Student: The target is a HigA family addiction module antidote protein from Pseudomonadota, and the binder is a nanobody directed at a patch of its helices and loops.

The target sequence is: MSQELRANAGKSPRFFWVAPRAPLHPGQFLDTRFLQPGRISQEALAAALGISRRRINELVCGKRAVTPDTAVRLALHFGTDVAFWLEMQFAWDLHQAQQLYYRKVKIQV

The starting nanobody is: QLQLVESGGGLVQAGGSMRLSCAASRNTRNFEMGWHRQAPGKQRELVAKIFFQDITYADSVKGRFTISRDNTKNTVYLQMNSLKVEDTAVYYCAAEDYVSGLDYWGQGTQVTVSS

This is the structural model for those sequences.
């Protein structure tokens, strides 16, 4: 057990997502690229999507993930593809997991 | 893969107008599209970019240039009015995919403004 884990500690897995730059949290992206330019308040968005203002705030603050249900609501409201929000959330989650793994094993990537 | 092809460049007199087009090889609805330019001996600079309602212009072109897009034609436009000699440059279409982090560039089209 420990020897096999030690043997892998110094290596980045081949399947690691290697992006040119760090992804943004989709909720923070929503705020900076849709709400602020469109002059849309969190309250107005919550009403338009039919979800609580607290959920919108947690999303915008980067404390809540974009779920498939929320992705559909956002896509219908803003005219994006649903996949856009889901893929952005996936990229964020993968990045966070890789960063946590990197810190725990203290490897140079 | 995404390919970008610019068109509409050429020679125009100062004070004139010109419209650049950038045709994309596939749907770019969720990409940030933009125009950059590079004059001889200068670094490439942002001219304009558009992402849904988020539109940005360089200070040097505000009020004279307008970026727009037609997603049904996978095409982005740059309407350039009140052209000046200093607008002379090669104009490049660019696309940014925020999901993958990849950037795509066209080969450029020459715009020459004569006095």
């Amino acid at each position: 057990m420990s020897q096999e884990l030690r043997a892998n500690a110094g290596k980045s897995p081949r399947f690691f997502w290697v992006a040119p730059r760090a992804p943004l949290h989709p909720g923070q992206f929503l705020d900076t690229r849709f709400l602020q330019p469109g002059r849309i308040s969190q309250e107005a968005l919550a009403a338009a999507l039919g979800i609580s203002r607290r959920r919108i705030n947690e999303l915008v603050c980067g404390k809540r993930a974009v779920t498939p249900d929320t992705a559909v609501r956002l896509a219908l409201h803003f005219g994006t593809d649903v996949a856009f929000w889901l893929e952005m959330q996936f990229a964020w989650d993968l990045h966070q997991a890789q960063q946590l793994y990197y810190r725990k094993v203290k490897i140079q990537v | 893969q995404l390919q970008l092809v610019e068109s509409g460049g050429g020679l125009v007199q100062a004070g004139g107008s010109m419209r650049l087009s950038c045709a994309a090889s596939r749907n770019t609805r969720n990409f940030e599209m933009g125009w950059h330019r590079q004059a001889p001996g200068k670094q490439r600079e942002l001219v304009a970019k558009i992402f849904f309602q988020d539109i940005t212009y360089a200070d040097s072109v505000k009020g004279r240039f307008t970026i727009s897009r037609d997603n049904t034609k996978n095409t982005v436009y740059l309407q350039m009015n009140s052209l000046k000699v200093e607008d002379t440059a090669v104009y490049y279409c660019a696309a940014e995919d925020y999901v993958s982090g990849l950037d795509y560039w066209g080969q450029g089209t020459q715009v020459t403004v004569s006095s």

What is the site made of?

Tutor: The target's helices supply Phe29, Thr32, Arg33, Phe34, Pro37, Gly38, Phe78, Phe84, Glu87, Met88 and Ala91. Its loops add Arg21 to Leu24 and Gly79 to Asp81. Numbering is sequential along each chain and follows no antibody scheme. All the structures and outcomes here are computed predictions, untested by experiment.

Student: The first trial is E32L, in CDR1. What does it do?

Tutor: Binder Glu32 forms a salt bridge with target Arg33. The substitution is predicted to be very harmful, so the start remains the parent sequence, the design each trial builds on. The variant cannot be placed reliably on the target, probably because leucine offers Arg33 no negative charge.

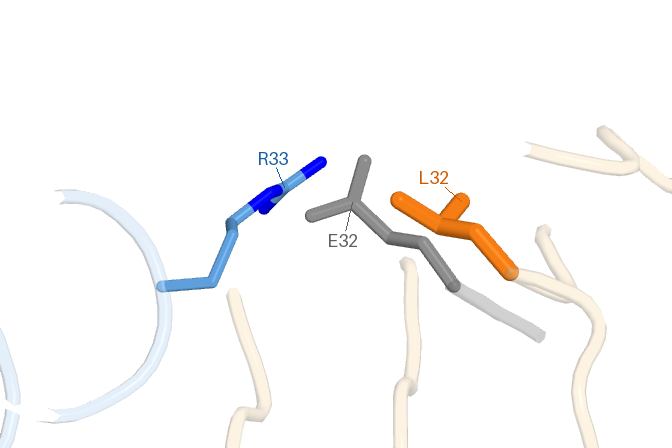
E32L is shown beside target Arg33, with the old side chain gray, the new one orange and the target blue. Only one of the repeated predictions is pictured each time, with dashes for its possible hydrogen bonds; the discussion ignores those that don't recur across predictions.

Student: What about R29H/F51Y?

Tutor: Binder Arg29 in CDR1 hydrogen-bonds to the backbone of target Gly79, while Phe51 in CDR2 rests against target Phe29, Arg33 and Phe34. The pair is predicted to be strongly harmful and is dropped. No dependable complex emerges. A tyrosine hydroxyl may sit poorly among those rings, but either substitution could be responsible.

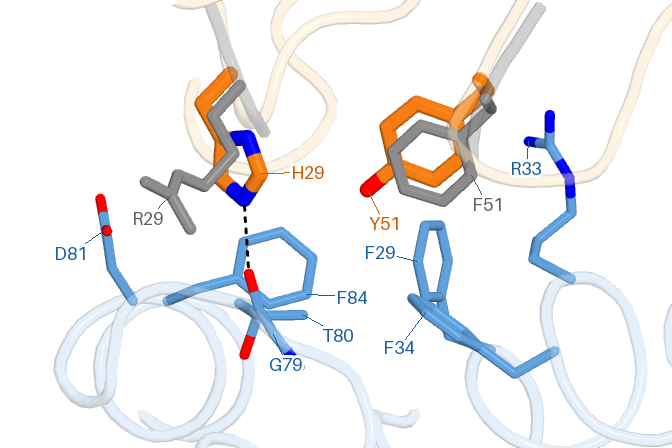
R29H/F51Y is shown with target Phe29, Arg33, Phe34, Gly79 and their neighbors.

Student: And F51L alone?

Tutor: This replaces the same ring, which meets target Phe29, Arg33 and Phe34. It is predicted to be harmful, so Phe51 stays. Leucine keeps target Phe29 and reaches Phe84, but leaves Arg33 and Phe34. Nearby, binder Phe52 loses target Phe34, and binder Asp54 loses Pro37. The larger, flat side chain seems to hold CDR2 in position.

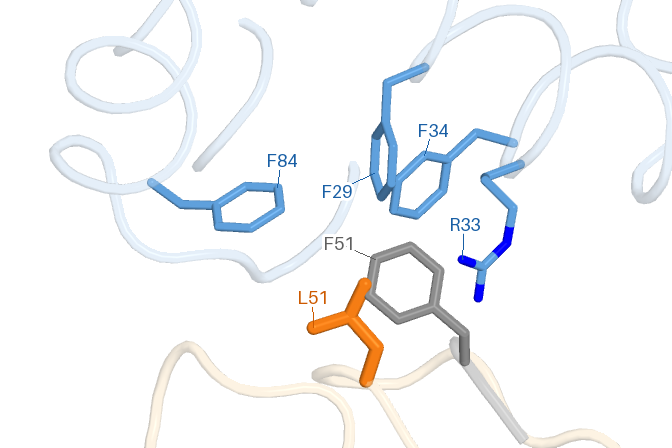
F51L is shown among target Phe29, Arg33, Phe34 and Phe84.

Student: How does F52D fare?

Tutor: Binder Phe52 lies against target Phe34 and Thr80. Aspartate is predicted to be very harmful and is not kept. There is no trustworthy arrangement to inspect, but burying a charge against an aromatic surface is likely to be costly.

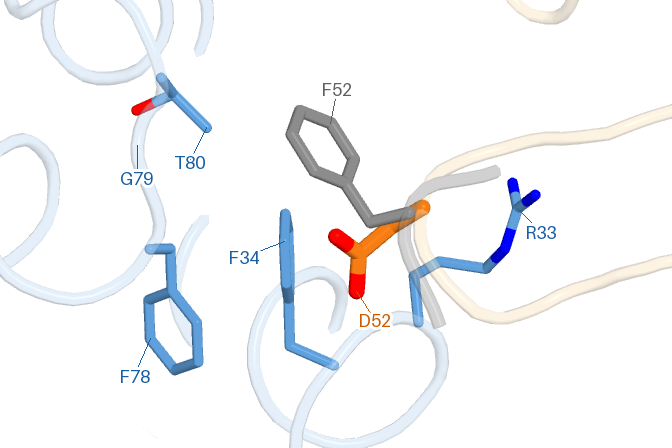
F52D is shown with target Arg33, Phe34, Phe78, Gly79 and Thr80.

Student: What happens with N30E/S100L?

Tutor: Binder Asn30 in CDR1 hydrogen-bonds to target Asp81 and contacts Phe84, while Ser100 in CDR3 only grazes target Trp17, Ala19 and Pro20. The pair is predicted to be helpful, and both enter the parent sequence. Glu30 bonds to the backbone of Asp81, despite their like charges, and still meets Phe84. Leu100 finds no lasting partner. Binder Tyr98 also shifts from target Arg33 toward Leu24 and Met88. The contacts suggest Glu30 matters more, though this trial cannot separate the two.

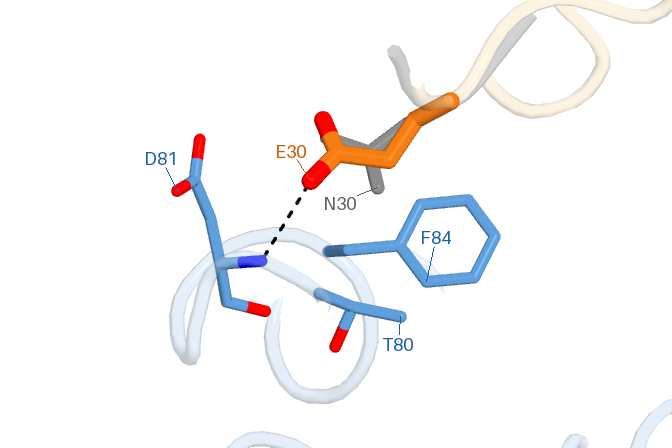
N30E is shown with target Thr80, Asp81 and Phe84.

Student: What about D54S/G101A?

Tutor: Binder Asp54 in CDR2 makes a salt bridge with target Arg33 and touches Pro37, while Gly101 in CDR3 brushes target Pro20. Together the substitutions are predicted to be severely harmful, and neither is kept. The complex becomes too uncertain to read. Losing the salt bridge with little in exchange may be the cause, or alanine may restrict the loop.

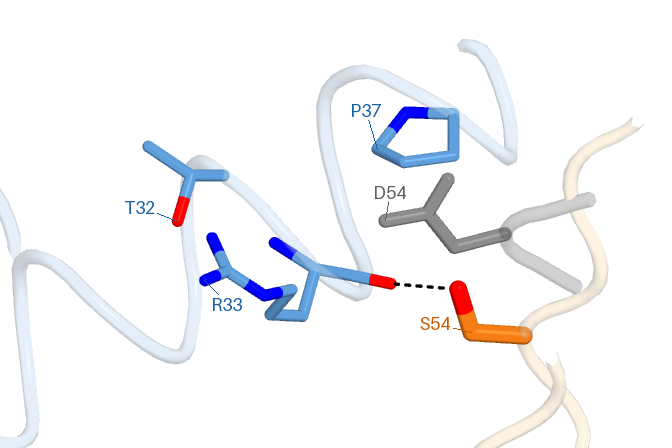
D54S is shown with target Thr32, Arg33 and Pro37.

Student: Y98F removes a hydroxyl in CDR3. What follows?

Tutor: Binder Tyr98 hydrogen-bonds to the backbone of target Leu24 and leans on Phe29 and Met88. The substitution is predicted to be helpful and joins the parent sequence. Phe98 settles against target Phe29 and Arg33, while target Arg21 gains packing from binder Glu96 and a salt bridge from binder Asp103. Without a hydroxyl to satisfy, the ring may let the whole loop seat better.

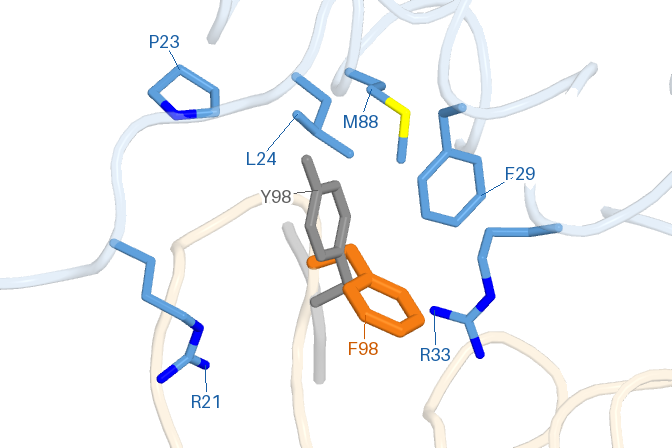
Y98F is shown with target Arg21, Pro23, Leu24, Phe29, Arg33 and Met88.

Student: And L102Y/D103K, further along CDR3?

Tutor: Binder Leu102 hardly reaches target Arg21, whereas Asp103 pairs with its charge. The change is predicted to be harmless, with no gain, so the parent sequence stands. Tyr102 meets target Pro20, and Lys103 has no stable contact. Since even charge reversal is tolerated here, that salt bridge looks dispensable.

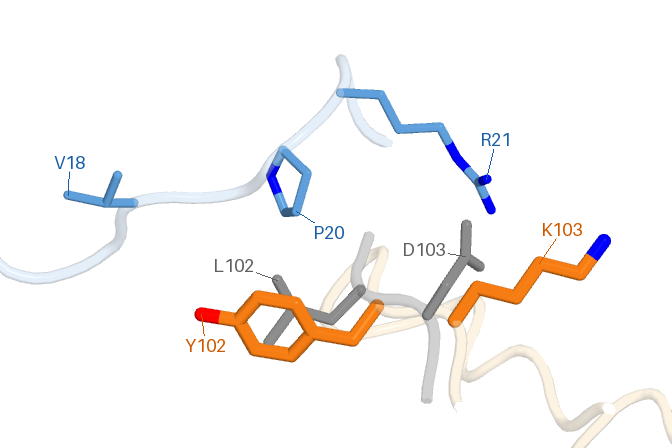
L102Y/D103K is shown with target Val18, Pro20 and Arg21.

Student: What does G101R do?

Tutor: Binder Gly101 makes only glancing contact with target Pro20 and Arg21. Arginine is predicted to be helpful and is carried forward. It lies along target Arg21, Pro23 and Leu24, bonds through its own backbone to Arg21, and hydrogen-bonds to the backbone of Ala22. Binder Phe98 also trades target Arg33 for Leu24. The added packing and hydrogen bonds apparently outweigh having two positive charges close together.

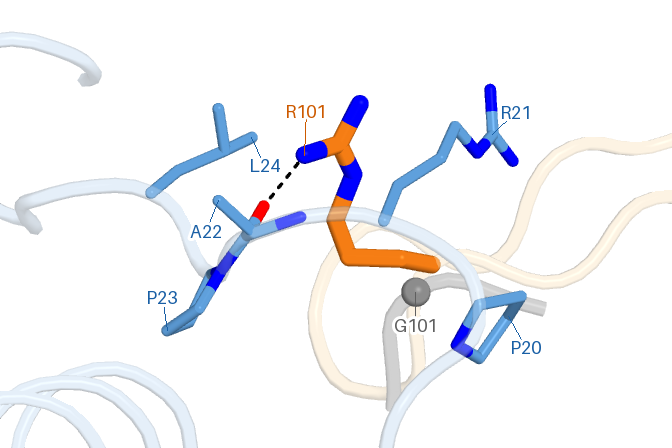
G101R is shown along target Pro20, Arg21, Ala22, Pro23 and Leu24.

Student: How does R101I compare?

Tutor: Binder Arg101 engages the target loop from Arg21 to Leu24. Isoleucine is predicted to be harmful, so arginine stays. Ile101 touches target Pro20, Arg21 and Pro23 but makes neither hydrogen bond. Binder Phe98 loses target Leu24, and binder Val99 loses Met88. Hydrophobic bulk alone seems a poor replacement for arginine's reach and polar groups.

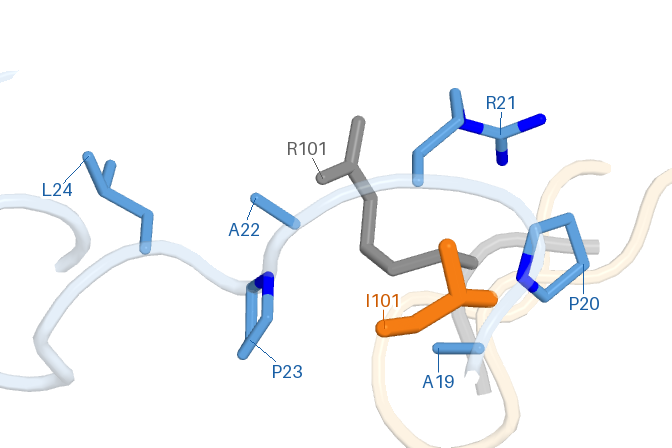
R101I is shown beside the target stretch from Ala19 to Leu24.

Student: What about L102H/D103N?

Tutor: Both binder residues face target Arg21, Leu102 loosely and Asp103 through its salt bridge. This pair is predicted to be harmless but is not adopted. Both new side chains merely skim Arg21, which again suggests that these positions contribute little.

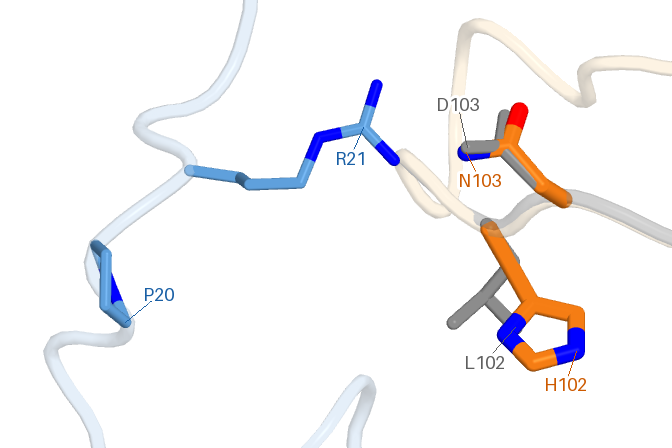
L102H/D103N is shown with target Pro20 and Arg21.

Student: And F98M?

Tutor: Binder Phe98 sits against target Leu24 and Phe29. Methionine is predicted to be neutral, and the parent sequence keeps Phe98. Met98 contacts target Phe29 and Phe84. Elsewhere, binder Leu100 gains target Trp17 while binder Arg101 loses Pro23. A flexible nonpolar chain can apparently stand in for the ring.

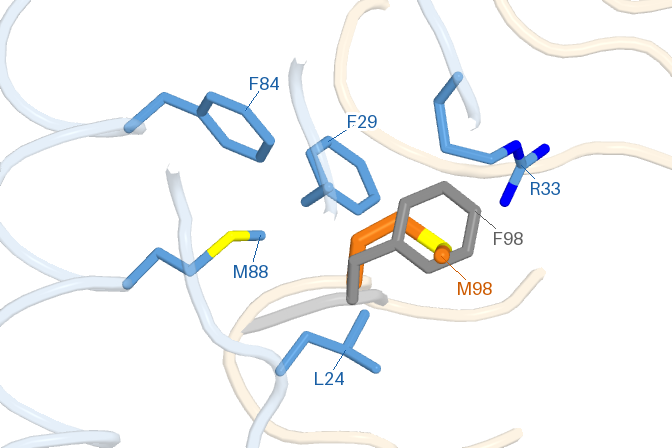
F98M is shown with target Leu24, Phe29, Arg33, Phe84 and Met88.

Student: What does D103Q do by itself?

Tutor: It removes the charge with which binder Asp103 bridges to target Arg21. This is predicted to be harmless, leaving the parent sequence unchanged. Gln103 scarcely contacts Arg21. The bridge may be spare because binder Glu96 pairs with the same arginine.

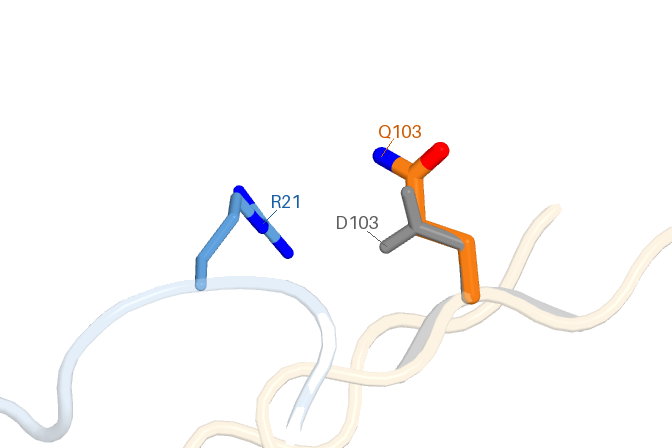
D103Q is shown beside target Arg21.

Student: How about F52V/D103W?

Tutor: Binder Phe52 covers target Phe34 and Thr80, and Asp103 pairs with target Arg21. The combination is predicted to be very harmful and is discarded. Val52 retains only Phe34, Trp103 grazes Arg21, and binder Arg29 loses the salt bridge it makes with target Asp81 in the parent sequence. Position 103 tolerates other substitutions, so the small valine is the likelier cause, although bulky tryptophan cannot be excluded.

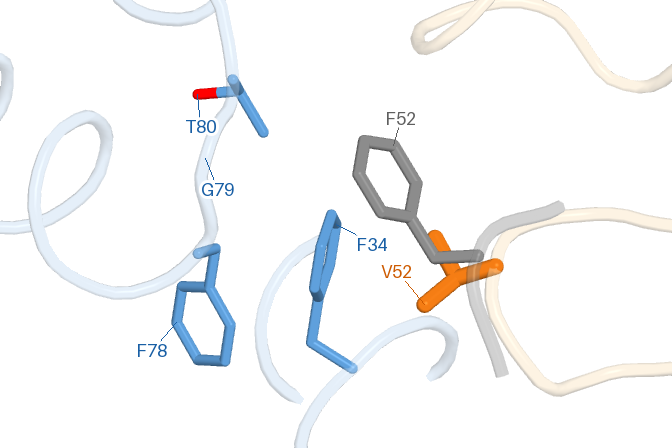
F52V is shown with target Phe34, Phe78, Gly79 and Thr80.

Student: What happens with F52H/D54F?

Tutor: Binder Phe52 again starts on target Phe34 and Thr80, with binder Asp54 on Arg33 and Pro37. The pair is predicted to be harmless, though it is not carried forward. His52 keeps Thr80, while Phe54 gives up the salt bridge and spreads over target Phe34, Pro37 and Gly38. Histidine preserves a flat ring, and the new phenylalanine may make up for the lost contacts.

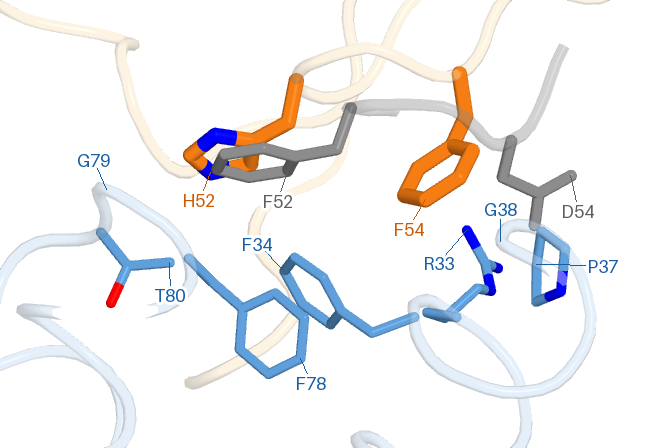
F52H/D54F is shown with target Arg33, Phe34, Pro37, Gly38, Thr80 and their neighbors.

Student: And E30N/D54W?

Tutor: Binder Glu30 touches target Thr80, Asp81 and Phe84 and bonds to the Asp81 backbone, while binder Asp54 holds Arg33 and Pro37. The change is predicted to be harmful, so both remain. Asn30 keeps Phe84 but bonds to target Glu87, and Trp54 lies on target Phe34 and Phe78, bonding to the latter's backbone. Binder Phe51 loses Arg33. The nanobody seems to shift, and either substitution could drive that.

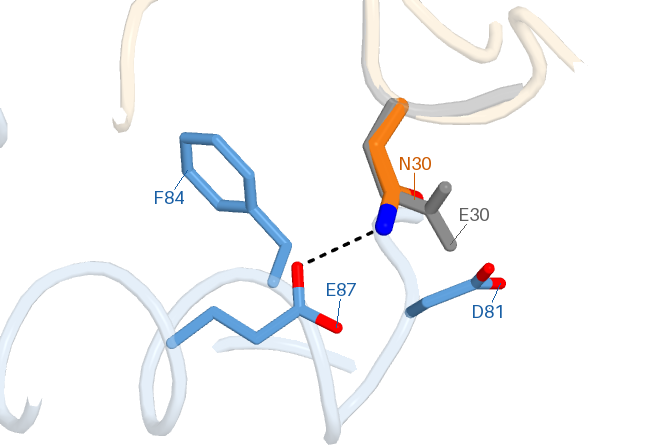
E30N is shown with target Asp81, Phe84 and Glu87, with the old binder laid onto the new pose.

Student: What does L102M do?

Tutor: Binder Leu102 has just a fleeting contact with target Arg21. Methionine is predicted to be neutral and is not retained. It reaches target Pro20, but that contact is probably too peripheral to matter.

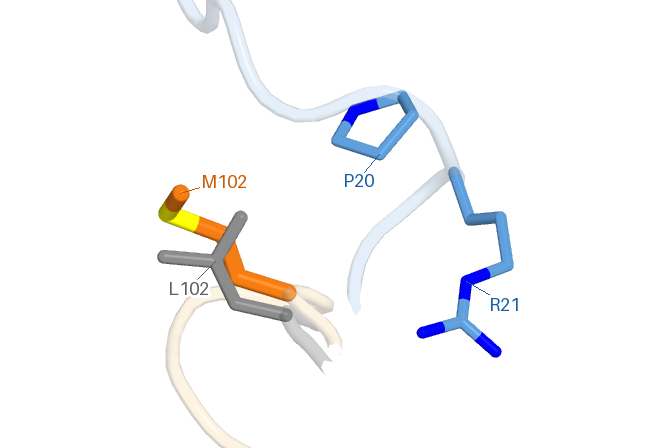
L102M is shown with target Pro20 and Arg21.

Student: What about R29N/L102T?

Tutor: Binder Arg29 forms its salt bridge with target Asp81, and Leu102 sits loosely by target Arg21. The pair is predicted to be harmless, and the parent sequence stays as it is. Asn29 hydrogen-bonds to the backbone of target Gly79, and Thr102 touches target Pro20. One polar contact plausibly replaces another at binder position 29.

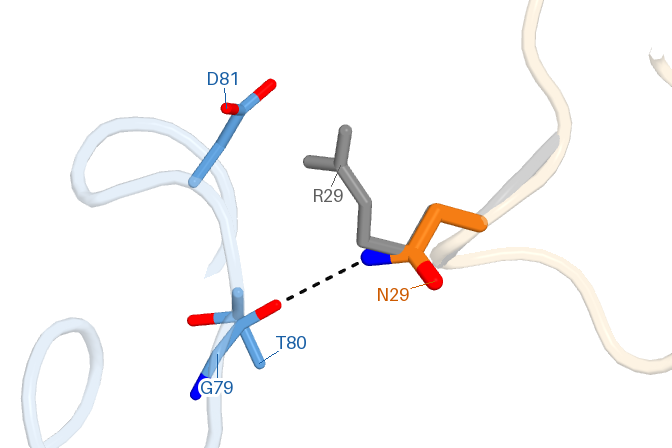
R29N is shown with target Gly79, Thr80 and Asp81.

Student: And R29F?

Tutor: This also replaces the binder arginine paired with target Asp81. It is predicted to be harmful and is set aside. The new ring makes no persistent contact, probably because it can offer this polar loop neither a charge nor a hydrogen bond.

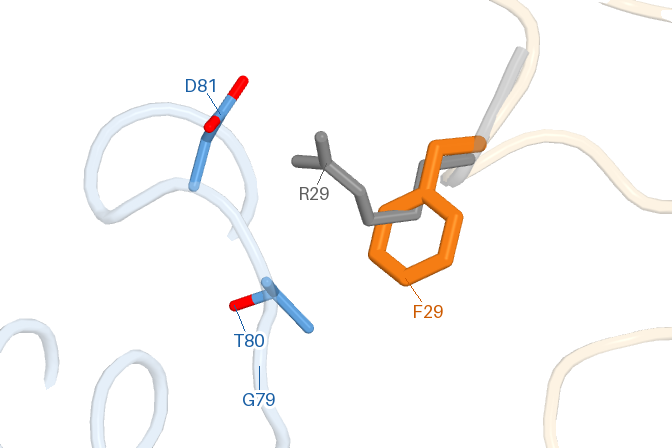
R29F is shown with target Gly79, Thr80 and Asp81.

Student: Which design ranks highest overall?

Tutor: The one carrying N30E/Y98F/S100L/G101R. It ranks far above the start, and its interface is predicted with confidence.

Its sequence is: QLQLVESGGGLVQAGGSMRLSCAASRNTREFEMGWHRQAPGKQRELVAKIFFQDITYADSVKGRFTISRDNTKNTVYLQMNSLKVEDTAVYYCAAEDFVLRLDYWGQGTQVTVSS

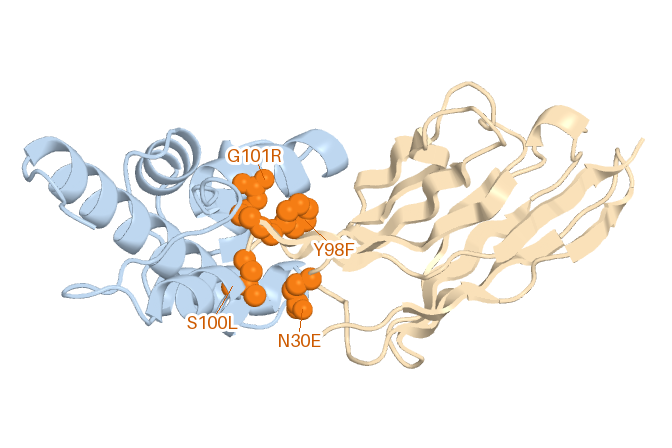
The whole final complex is shown with the target pale blue, the binder pale orange and the side chains that differ from the start as orange spheres.

Student: So what does this target want from a binder?

Tutor: The predictions favor a nonpolar center. Binder Phe51 and Phe52 cover the surface around target Phe34, phenylalanine or methionine at binder position 98 meets target Phe29, and binder Val99, which is never varied, rests on Phe84, Glu87 and Met88.

Around that center they favor specific polar partners. Binder Glu32 and Asp54 pair with target Arg33, although Phe54 is tolerated together with His52. The target loop from Gly79 to Asp81 suits arginine or asparagine at binder position 29, and probably glutamate at 30. Binder Arg101 supplies both packing and hydrogen bonds along target Arg21 to Leu24. Binder positions 102 and 103 accept varied side chains.

In the binder, the predictions argue against leucine at 32 or 51, aspartate and probably valine at 52, phenylalanine at 29, tyrosine at 98, and glycine or isoleucine at 101.